User: The target is a CDI immunity protein domain-containing protein from Bacillaceae, possibly just one domain of it. Where does this nanobody sit on it?

Target: MLQIDSKEEIKEFMETFFGNMGVNKFIRVLNEFKNRTGFGMENIHILFYNDFEEWDEFRCKENEVSLIMEYPAVAEDTIGYTDFLQLYIFLVAKSKNYILKQPELLEEINELLKEVKNAFGLE

Starting nanobody: ELQLVESGGGLVQAGGSLTVSCAASGFTFGNMVMGWSRQAPGKERELVAGITVDGSTYYADTVKGRFTISRDNAKNTLYLQMNSLKPEDTAMYYCARRFNKGGGGERFYYWGQGTQVTVSG

Here is the predicted structure of the unmutated complex.
């Protein structure tokens, strides 16, 4: 597998994962992440420590997530890791786009983000 | 198109042996952690064997010492050799790509259609 580790590569992963995601799916993602459970689409996944079998060689650390993109969505399968703070920053940035388009979702999305922040152990 | 096609199931007497196989396509087989799961009627699906990219193997306690998982990356094929079969091994056996223990979303951790193994006696 091709390993990604730069901030630019991780940003590109996140833009692909959340690209064209409707608000309902984004809310489903927040509901999973607040429980430290992953979310996957056919060829792109964000997975937490407990989503893996204990012997899985791609398992992230407890305080990070695995970022996985698979052929044929990419020419070469990729794996990367990022910490909870970086993931949370991206979730906040993405949420602003949904709230701008549908201001009535402000309270629901912000409450979910608070729950995710708490689950990630962030201040 | 991602496909996992199991074959080799059948009826076998207790104490007998059987090999099931899985033909894989539509993804880079050699980059994947693979496994065999089974589901008996009225039971939850259980992972019985796993194999890593580097070839390390893992077994459920209920099959350890009797089952052997292997892979042929050149043929995109996964195998499960089952020896000393017992009636409680009767189940639908599924080839599984990347084991989903949980998580949400569109669950694309696929298993195939399954192949039935029935152990009599």
């Amino acid at each position: 597998m091709l390993q990604i580790d730069s901030k630019e590569e991780i940003k590109e992963f996140m833009e692909t994962f959340f690209g064209n995601m409707g608000v309902n799916k984004f809310i489903r993602v927040l509901n999973e992440f607040k429980n430290r459970t992953g979310f996957g689409m056919e060829n792109i996944h964000i997975l937490f420590y407990n989503d893996f079998e204990e012997w899985d060689e791609f398992r992230c650390k407890e305080n990070e997530v695995s970022l996985i993109m698979e052929y044929p969505a990419v020419a070469e399968d990729t794996i990367g890791y990022t910490d909870f703070l970086q993931l949370y920053i991206f979730l906040v940035a993405k949420s602003k786009n949904y709230i701008l388009k549908q201001p009535e979702l402000l309270e629901e999305i912000n409450e979910l983000l608070k729950e995710v922040k708490n689950a990630f152990g962030l201040e | 198109e991602l496909q996992l096609v199991e074959s080799g199931g059948g009826l076998v007497q207790a104490g007998g042996s059987l090999t099931v196989s899985c033909a894989a396509s539509g993804f880079t087989f050699g980059n994947m952690v693979m496994g065999w799961s089974r589901q008996a009627p009225g039971k939850e699906r259980e992972l019985v064997a796993g194999i890593t990219v580097d070839g390390s193997t893992y077994y459920a306690d209920t099959v350890k010492g009797r089952f052997t998982i292997s892979r042929d990356n050149a043929k995109n094929t996964l195998y499960l050799q089952m020896n000393s079969l017992k009636p409680e091994d009767t189940a639908m056996y599924y080839c599984a790509r990347r084991f989903n223990k949980g998580g949400g979303g569109e669950r694309f951790y696929y298993w195939g259609q399954g192949t039935q193994v029935t152990v009599s006696g």

Advisor: It covers an acidic, aromatic patch including target Glu53, Trp55, Glu57, Phe58, Glu70 and Asp77. Numbering is sequential along each chain, with no antibody scheme. Structures and binding changes are computed, not measured, and reflect how a model scores each interface. Each candidate is compared with its parent, the best design so far.

User: What does Ile51Leu/Phe108His/Tyr109Asn do?

Advisor: It is predicted to bind worse. None of these positions makes firm contact before or after, but binder Asn31 loses its hydrogen bond to target Asp77, suggesting an indirect effect on loop placement.

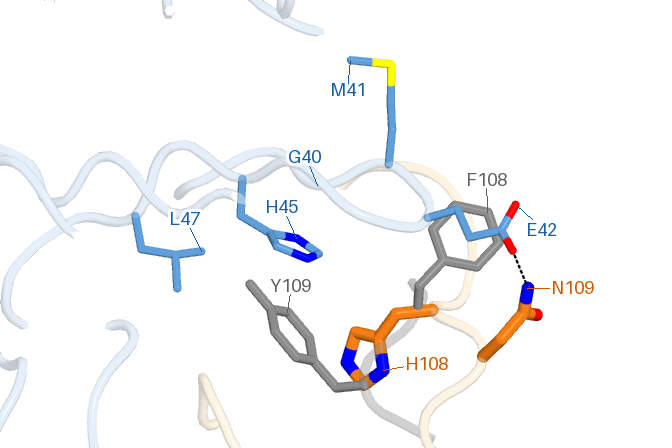
Phe108His/Tyr109Asn near target Gly40 and Glu42, with old side chains gray, new ones orange and target residues blue. Only one of the repeated predictions is pictured each time, with dashes for its possible hydrogen bonds; the discussion ignores those that don't recur across predictions.

User: And Lys101Gly/Glu106Ser?

Advisor: Predicted binding is essentially unchanged, so the parent stays. CDR3 gives up contact with target Glu53 and a salt bridge to target Lys25. The pose shifts, and new packing by binder Phe99 and Phe108 may compensate.

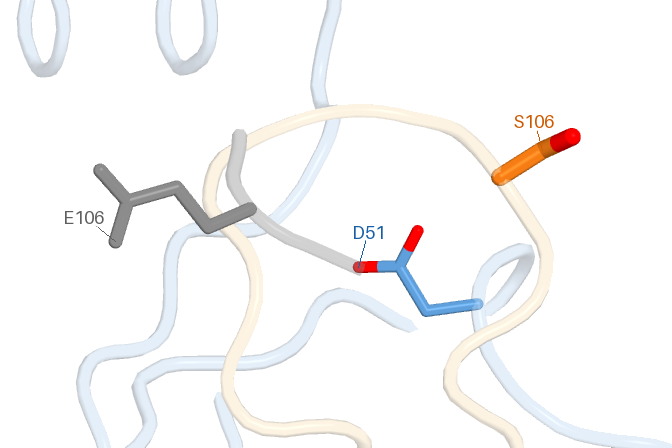
Glu106Ser near target Asp51.

User: What about Met32Tyr/Phe99Arg/Lys101Pro/Phe108Tyr?

Advisor: A large predicted loss, with no reliable placement. In the parent, Met32 lies against target Glu70, and Phe99 against target Glu53 and Trp55. Swapping that phenyl ring for a charge, or constraining CDR3 with proline, could be responsible.

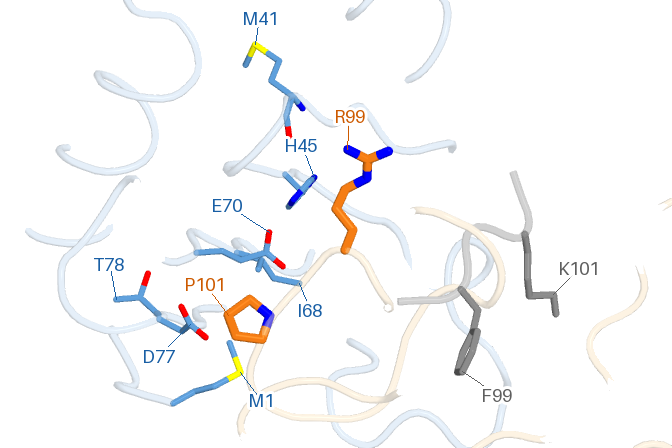
Phe99Arg/Lys101Pro on the parent's pose, near target His45 and Ile68.

User: How does Arg98Lys/Gly105Pro/Arg107Lys fare?

Advisor: The modelled interface improves, making this the parent. In CDR3, Arg98 paired with target Glu70, whereas Lys98 hydrogen-bonds to the target's Asp51 backbone and rests against its Phe52. Pro105 and Lys107 make little contact, but binder Phe99 gains hydrophobic partners in target Met1, Leu47 and Ile68, which plausibly helps.

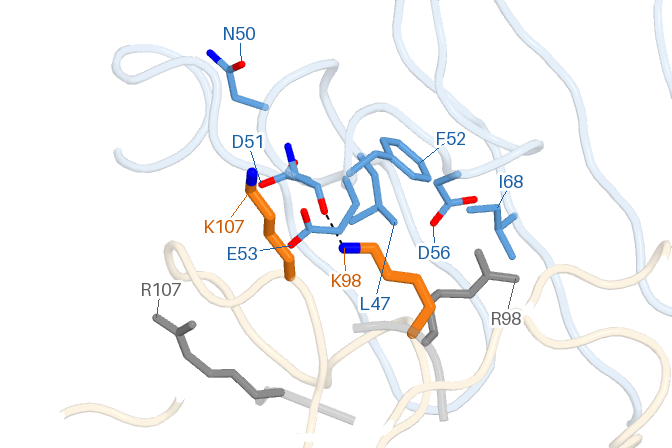
Arg98Lys/Arg107Lys near target Asp51 and Phe52.

User: Phe27Ile/Asp54Thr/Tyr58Trp/Lys98Leu?

Advisor: Predicted binding is sharply reduced, and the pose is uncertain. Leucine cannot donate the hydrogen bond that binder Lys98 makes, and tryptophan may fit poorly where Tyr58 meets target Trp55.

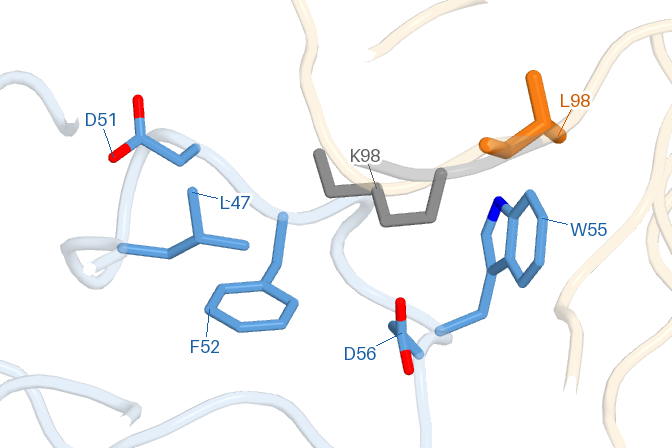
Lys98Leu near target Asp51 and Phe52.

User: What happens with Val33Asp/Val53Ser/Gly104Val/Glu106Thr?

Advisor: It is far inferior by the score, with no dependable pose. Binder Val33 in CDR1 sits against target Trp55 and Phe58, so aspartate probably puts an unwelcome charge beside aromatic rings on an already acidic surface.

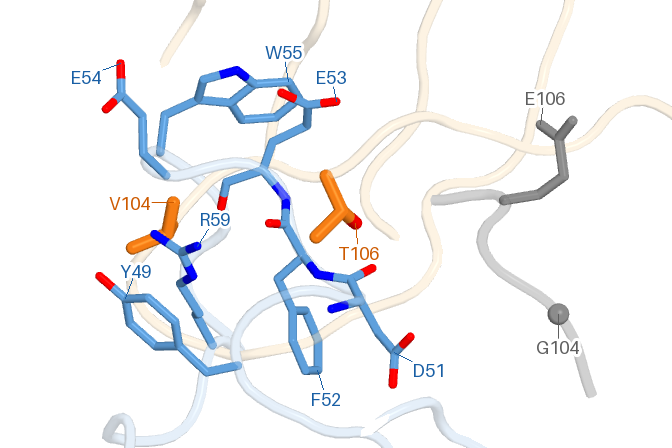
Gly104Val/Glu106Thr on the parent's pose, near target Asp51 and Glu53.

User: And Asn31Arg/Thr52Arg/Lys101His?

Advisor: It is predicted to bind much worse and cannot be placed with confidence. The parent's Asn31 hydrogen-bonds to target Asp77, and its Thr52 touches target Trp55. Arginines complement the site's charge but may be too bulky here.

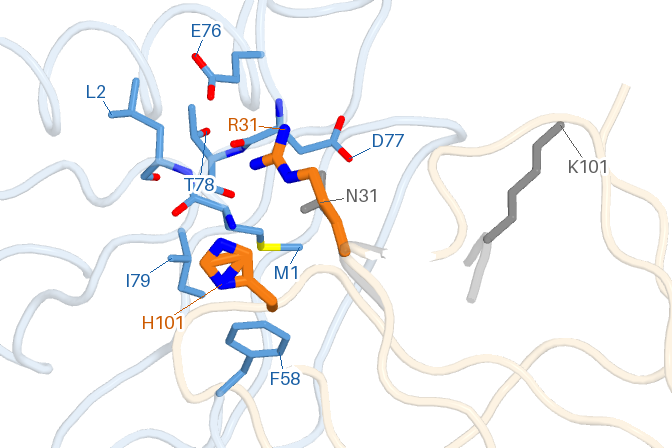
Asn31Arg/Lys101His on the parent's pose, near target Met1 and Asp77.

User: What does Gly102Asp/Phe108Tyr do?

Advisor: It gives a predicted gain and becomes the parent. Neither new CDR3 residue holds a steady contact, so their own contacts don't explain it. Binder Glu106 gains a backbone hydrogen bond to target Gly38 and packing against target Phe39, perhaps because the loop settles differently.

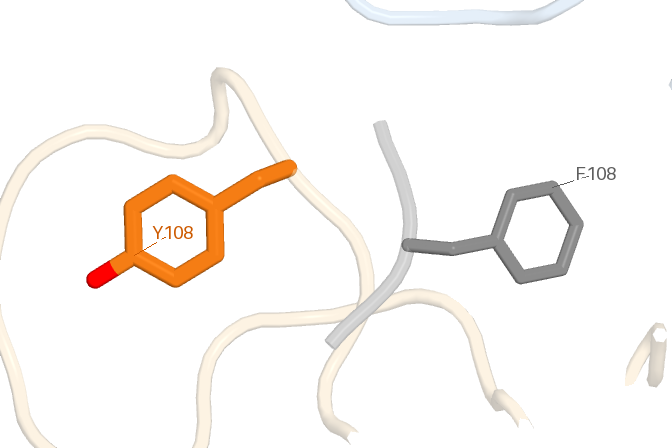
Phe108Tyr, with no target residue close enough to draw.

User: Asp54Ser/Tyr58Glu/Gly103His?

Advisor: The modelled interface deteriorates greatly, although Ser54 removes a like charge near target Glu57 and His103 hydrogen-bonds to target Glu32. Binder Glu58 still meets target Trp55, but without an aromatic ring, and binder Gly104 loses its backbone bond to target Gly40. Either cost may outweigh the benefits.

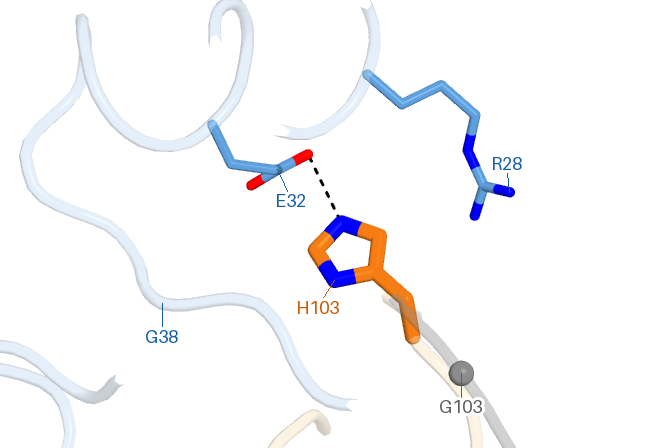
Gly103His near target Arg28 and Glu32.

User: How about Asn31Leu/Gly50Tyr?

Advisor: Predicted binding falls steeply, leaving no trustworthy pose. Leucine cannot keep the side-chain hydrogen bond to target Asp77, and tyrosine may not fit where CDR2's Gly50 grazes target Trp55.

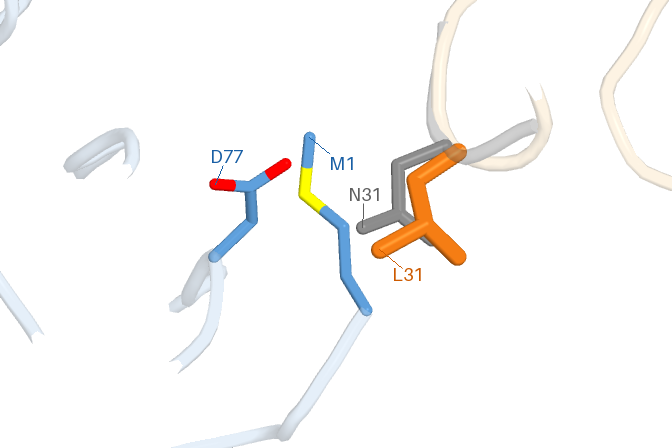
Asn31Leu on the parent's pose, near target Met1 and Asp77.

User: And Tyr58Phe/Pro105Leu?

Advisor: This candidate is predicted to bind far worse. Binder Phe58 keeps the packing against target Trp55, but Leu105 only brushes target Glu32, where proline rested. CDR3 loses its backbone bond to target Gly38, and its bond to target Gly40 shifts along the loop. Altered loop shape is a plausible cause, though the missing tyrosine hydroxyl may also matter.

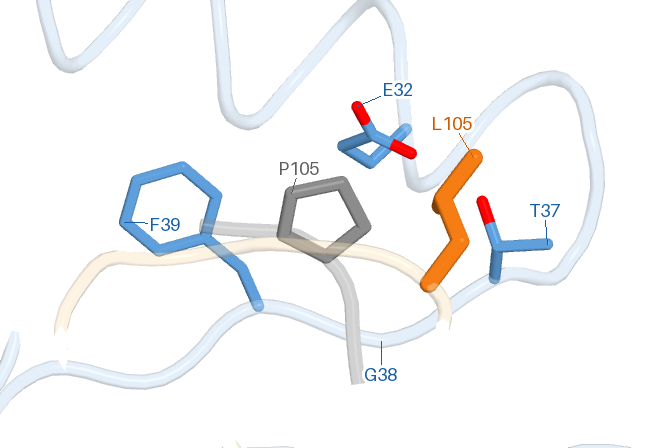
Pro105Leu near target Glu32 and Gly38.

User: What about Val53Ala/Phe99Trp/Lys107Arg?

Advisor: It brings a large predicted loss that the contacts explain poorly. Binder Trp99 reaches further, to target Met1 and Phe58, and Arg107 forms a salt bridge with target Asp51. Against that, Ala53 keeps its backbone bond but loses valine's packing against target Glu57 and Phe58, and binder Met32 leaves target Met1. Added contacts need not mean a better fit.

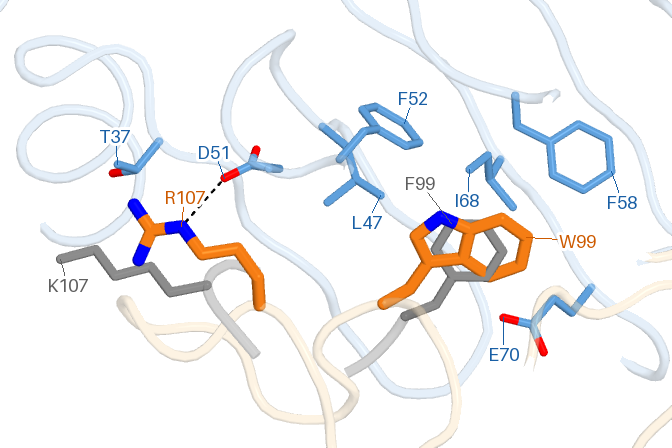
Phe99Trp/Lys107Arg near target Leu47, Asp51 and Ile68.

User: Asn31Glu/Thr52Tyr/Phe99Thr/Asn100Trp?

Advisor: By the score it is much inferior, and its placement is unresolved. Binder Glu31 would bring negative charge toward target Asp77, while threonine is probably too small to replace Phe99 against target His45, Leu47 and Ile68. The two added rings could also crowd the interface.

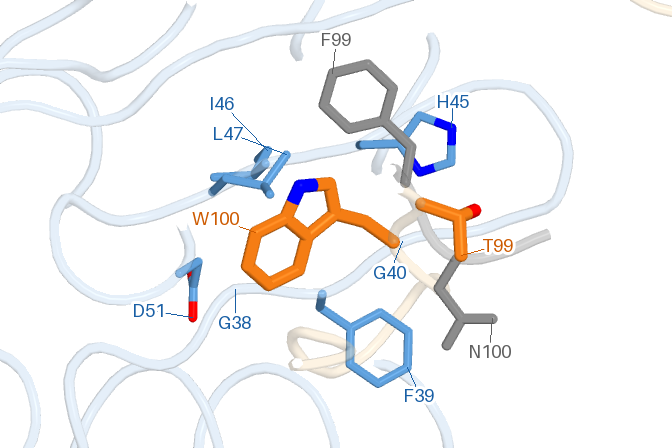
Phe99Thr/Asn100Trp on the parent's pose, near target His45 and Leu47.

User: How does Thr52Glu/Tyr58Gly/Arg97Gln/Phe99Tyr fare?

Advisor: Predicted binding is greatly reduced, with no convincing pose. Binder Gly58 offers target Trp55 no ring, Gln97 cannot keep the salt bridge to target Glu70, and Glu52 adds acid to an acidic site. Tyr99 also brings a hydroxyl to a largely hydrophobic patch. Any of these may contribute.

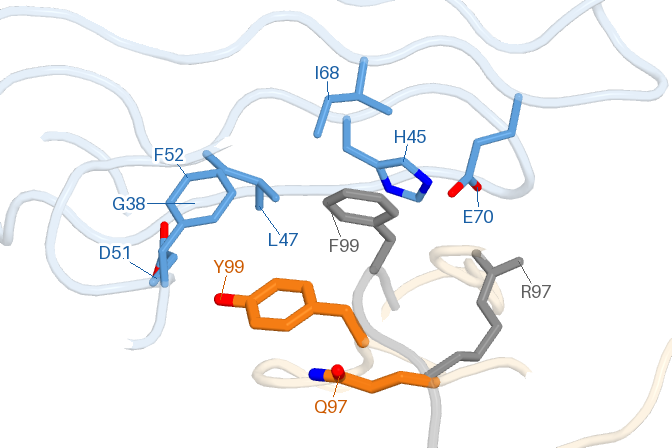
Arg97Gln/Phe99Tyr near target Leu47, Ile68 and Glu70.

User: And Val53Ser/Arg97Lys/Glu106Gly/Tyr108Phe?

Advisor: It is predicted to bind far better and becomes the parent. In CDR2, Ser53 adds a side-chain hydrogen bond to target Glu57 while keeping the backbone one, and binder Asp54 no longer sits near that like charge. Lys97 preserves the salt bridge to target Glu70.

Gly106 gives up glutamate's contacts, but the restored Phe108 packs against target Gly38, Phe39, Leu47 and Asp51, whereas tyrosine had no steady partner. Removing the glutamate may free this surface for the ring, though no substitution is isolated.

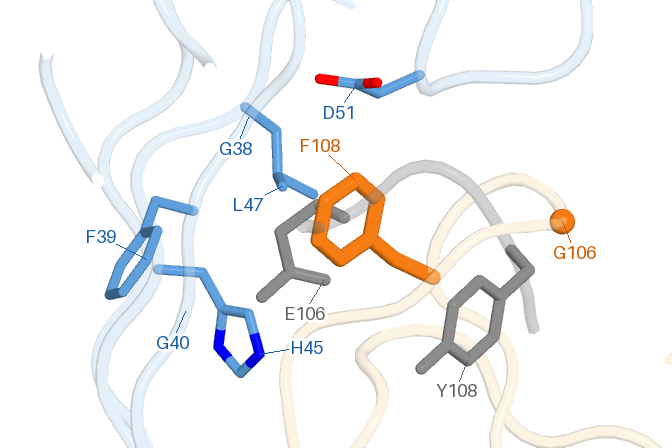
Glu106Gly/Tyr108Phe near target Gly38, Phe39 and Leu47.

User: What does Tyr58Thr/Lys101Glu/Lys107His/Phe108Leu do?

Advisor: The modelled interface deteriorates sharply. Binder Leu108 loses the ring's packing, His107 lacks the salt bridge to target Glu53, and Glu101 sits against like-charged target Glu42 without the former backbone bond. Thr58 still touches target Trp55. Lost packing and poorer charge matching probably combine.

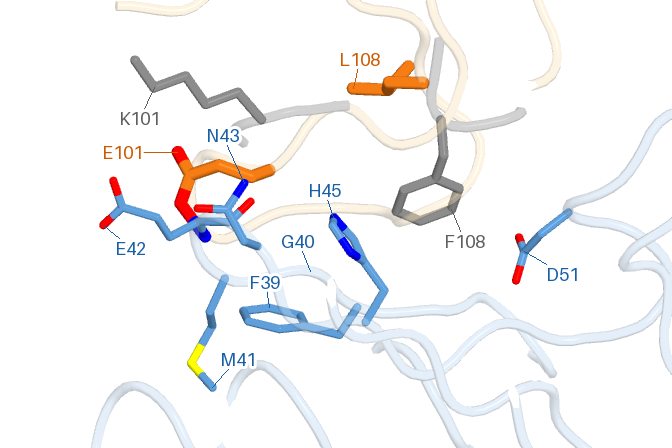
Lys101Glu/Phe108Leu near target Phe39, Glu42 and Asp51.

User: Which design ranks highest, and what does this target want?

Advisor: The Val53Ser/Arg97Lys/Glu106Gly/Tyr108Phe candidate, which is predicted to bind far better than the start. Overall it carries Val53Ser/Arg97Lys/Arg98Lys/Gly102Asp/Gly105Pro/Glu106Gly/Arg107Lys.

Its sequence: ELQLVESGGGLVQAGGSLTVSCAASGFTFGNMVMGWSRQAPGKERELVAGITSDGSTYYADTVKGRFTISRDNAKNTLYLQMNSLKPEDTAMYYCAKKFNKDGGPGKFYYWGQGTQVTVSG

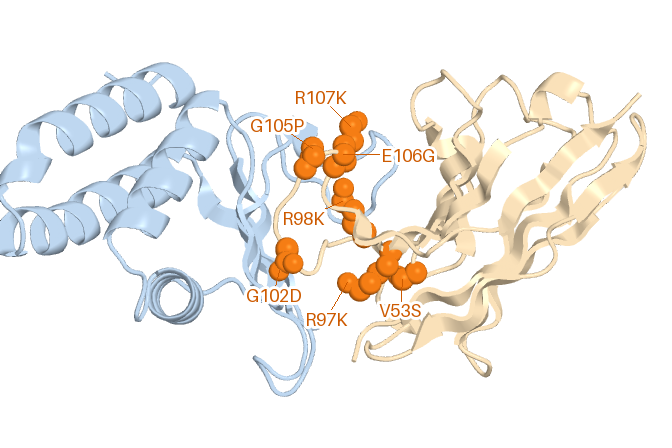
The final complex, with the target pale blue, the binder pale orange and side chains that differ from the start as orange spheres.

The predictions favor phenylalanines at binder positions 99 and 108, covering the hydrophobic surface around target Leu47, with Pro105 and Gly106 in the loop between them. They also favor binder Val33 and Tyr58 against target Trp55.

Around this packing, they favor binder lysines at 97, 98, 101 and 107, meeting target Glu70, Asp51, Glu42 and Glu53 respectively. Compact polar side chains suit binder position 31, facing target Asp77, and positions 52 and 53, facing target Glu57.

They disfavor new acids facing the site, bulk at binder positions 31, 50 and 52, and loss of the contacting rings. Every candidate combines substitutions, so these preferences for single positions remain inferences.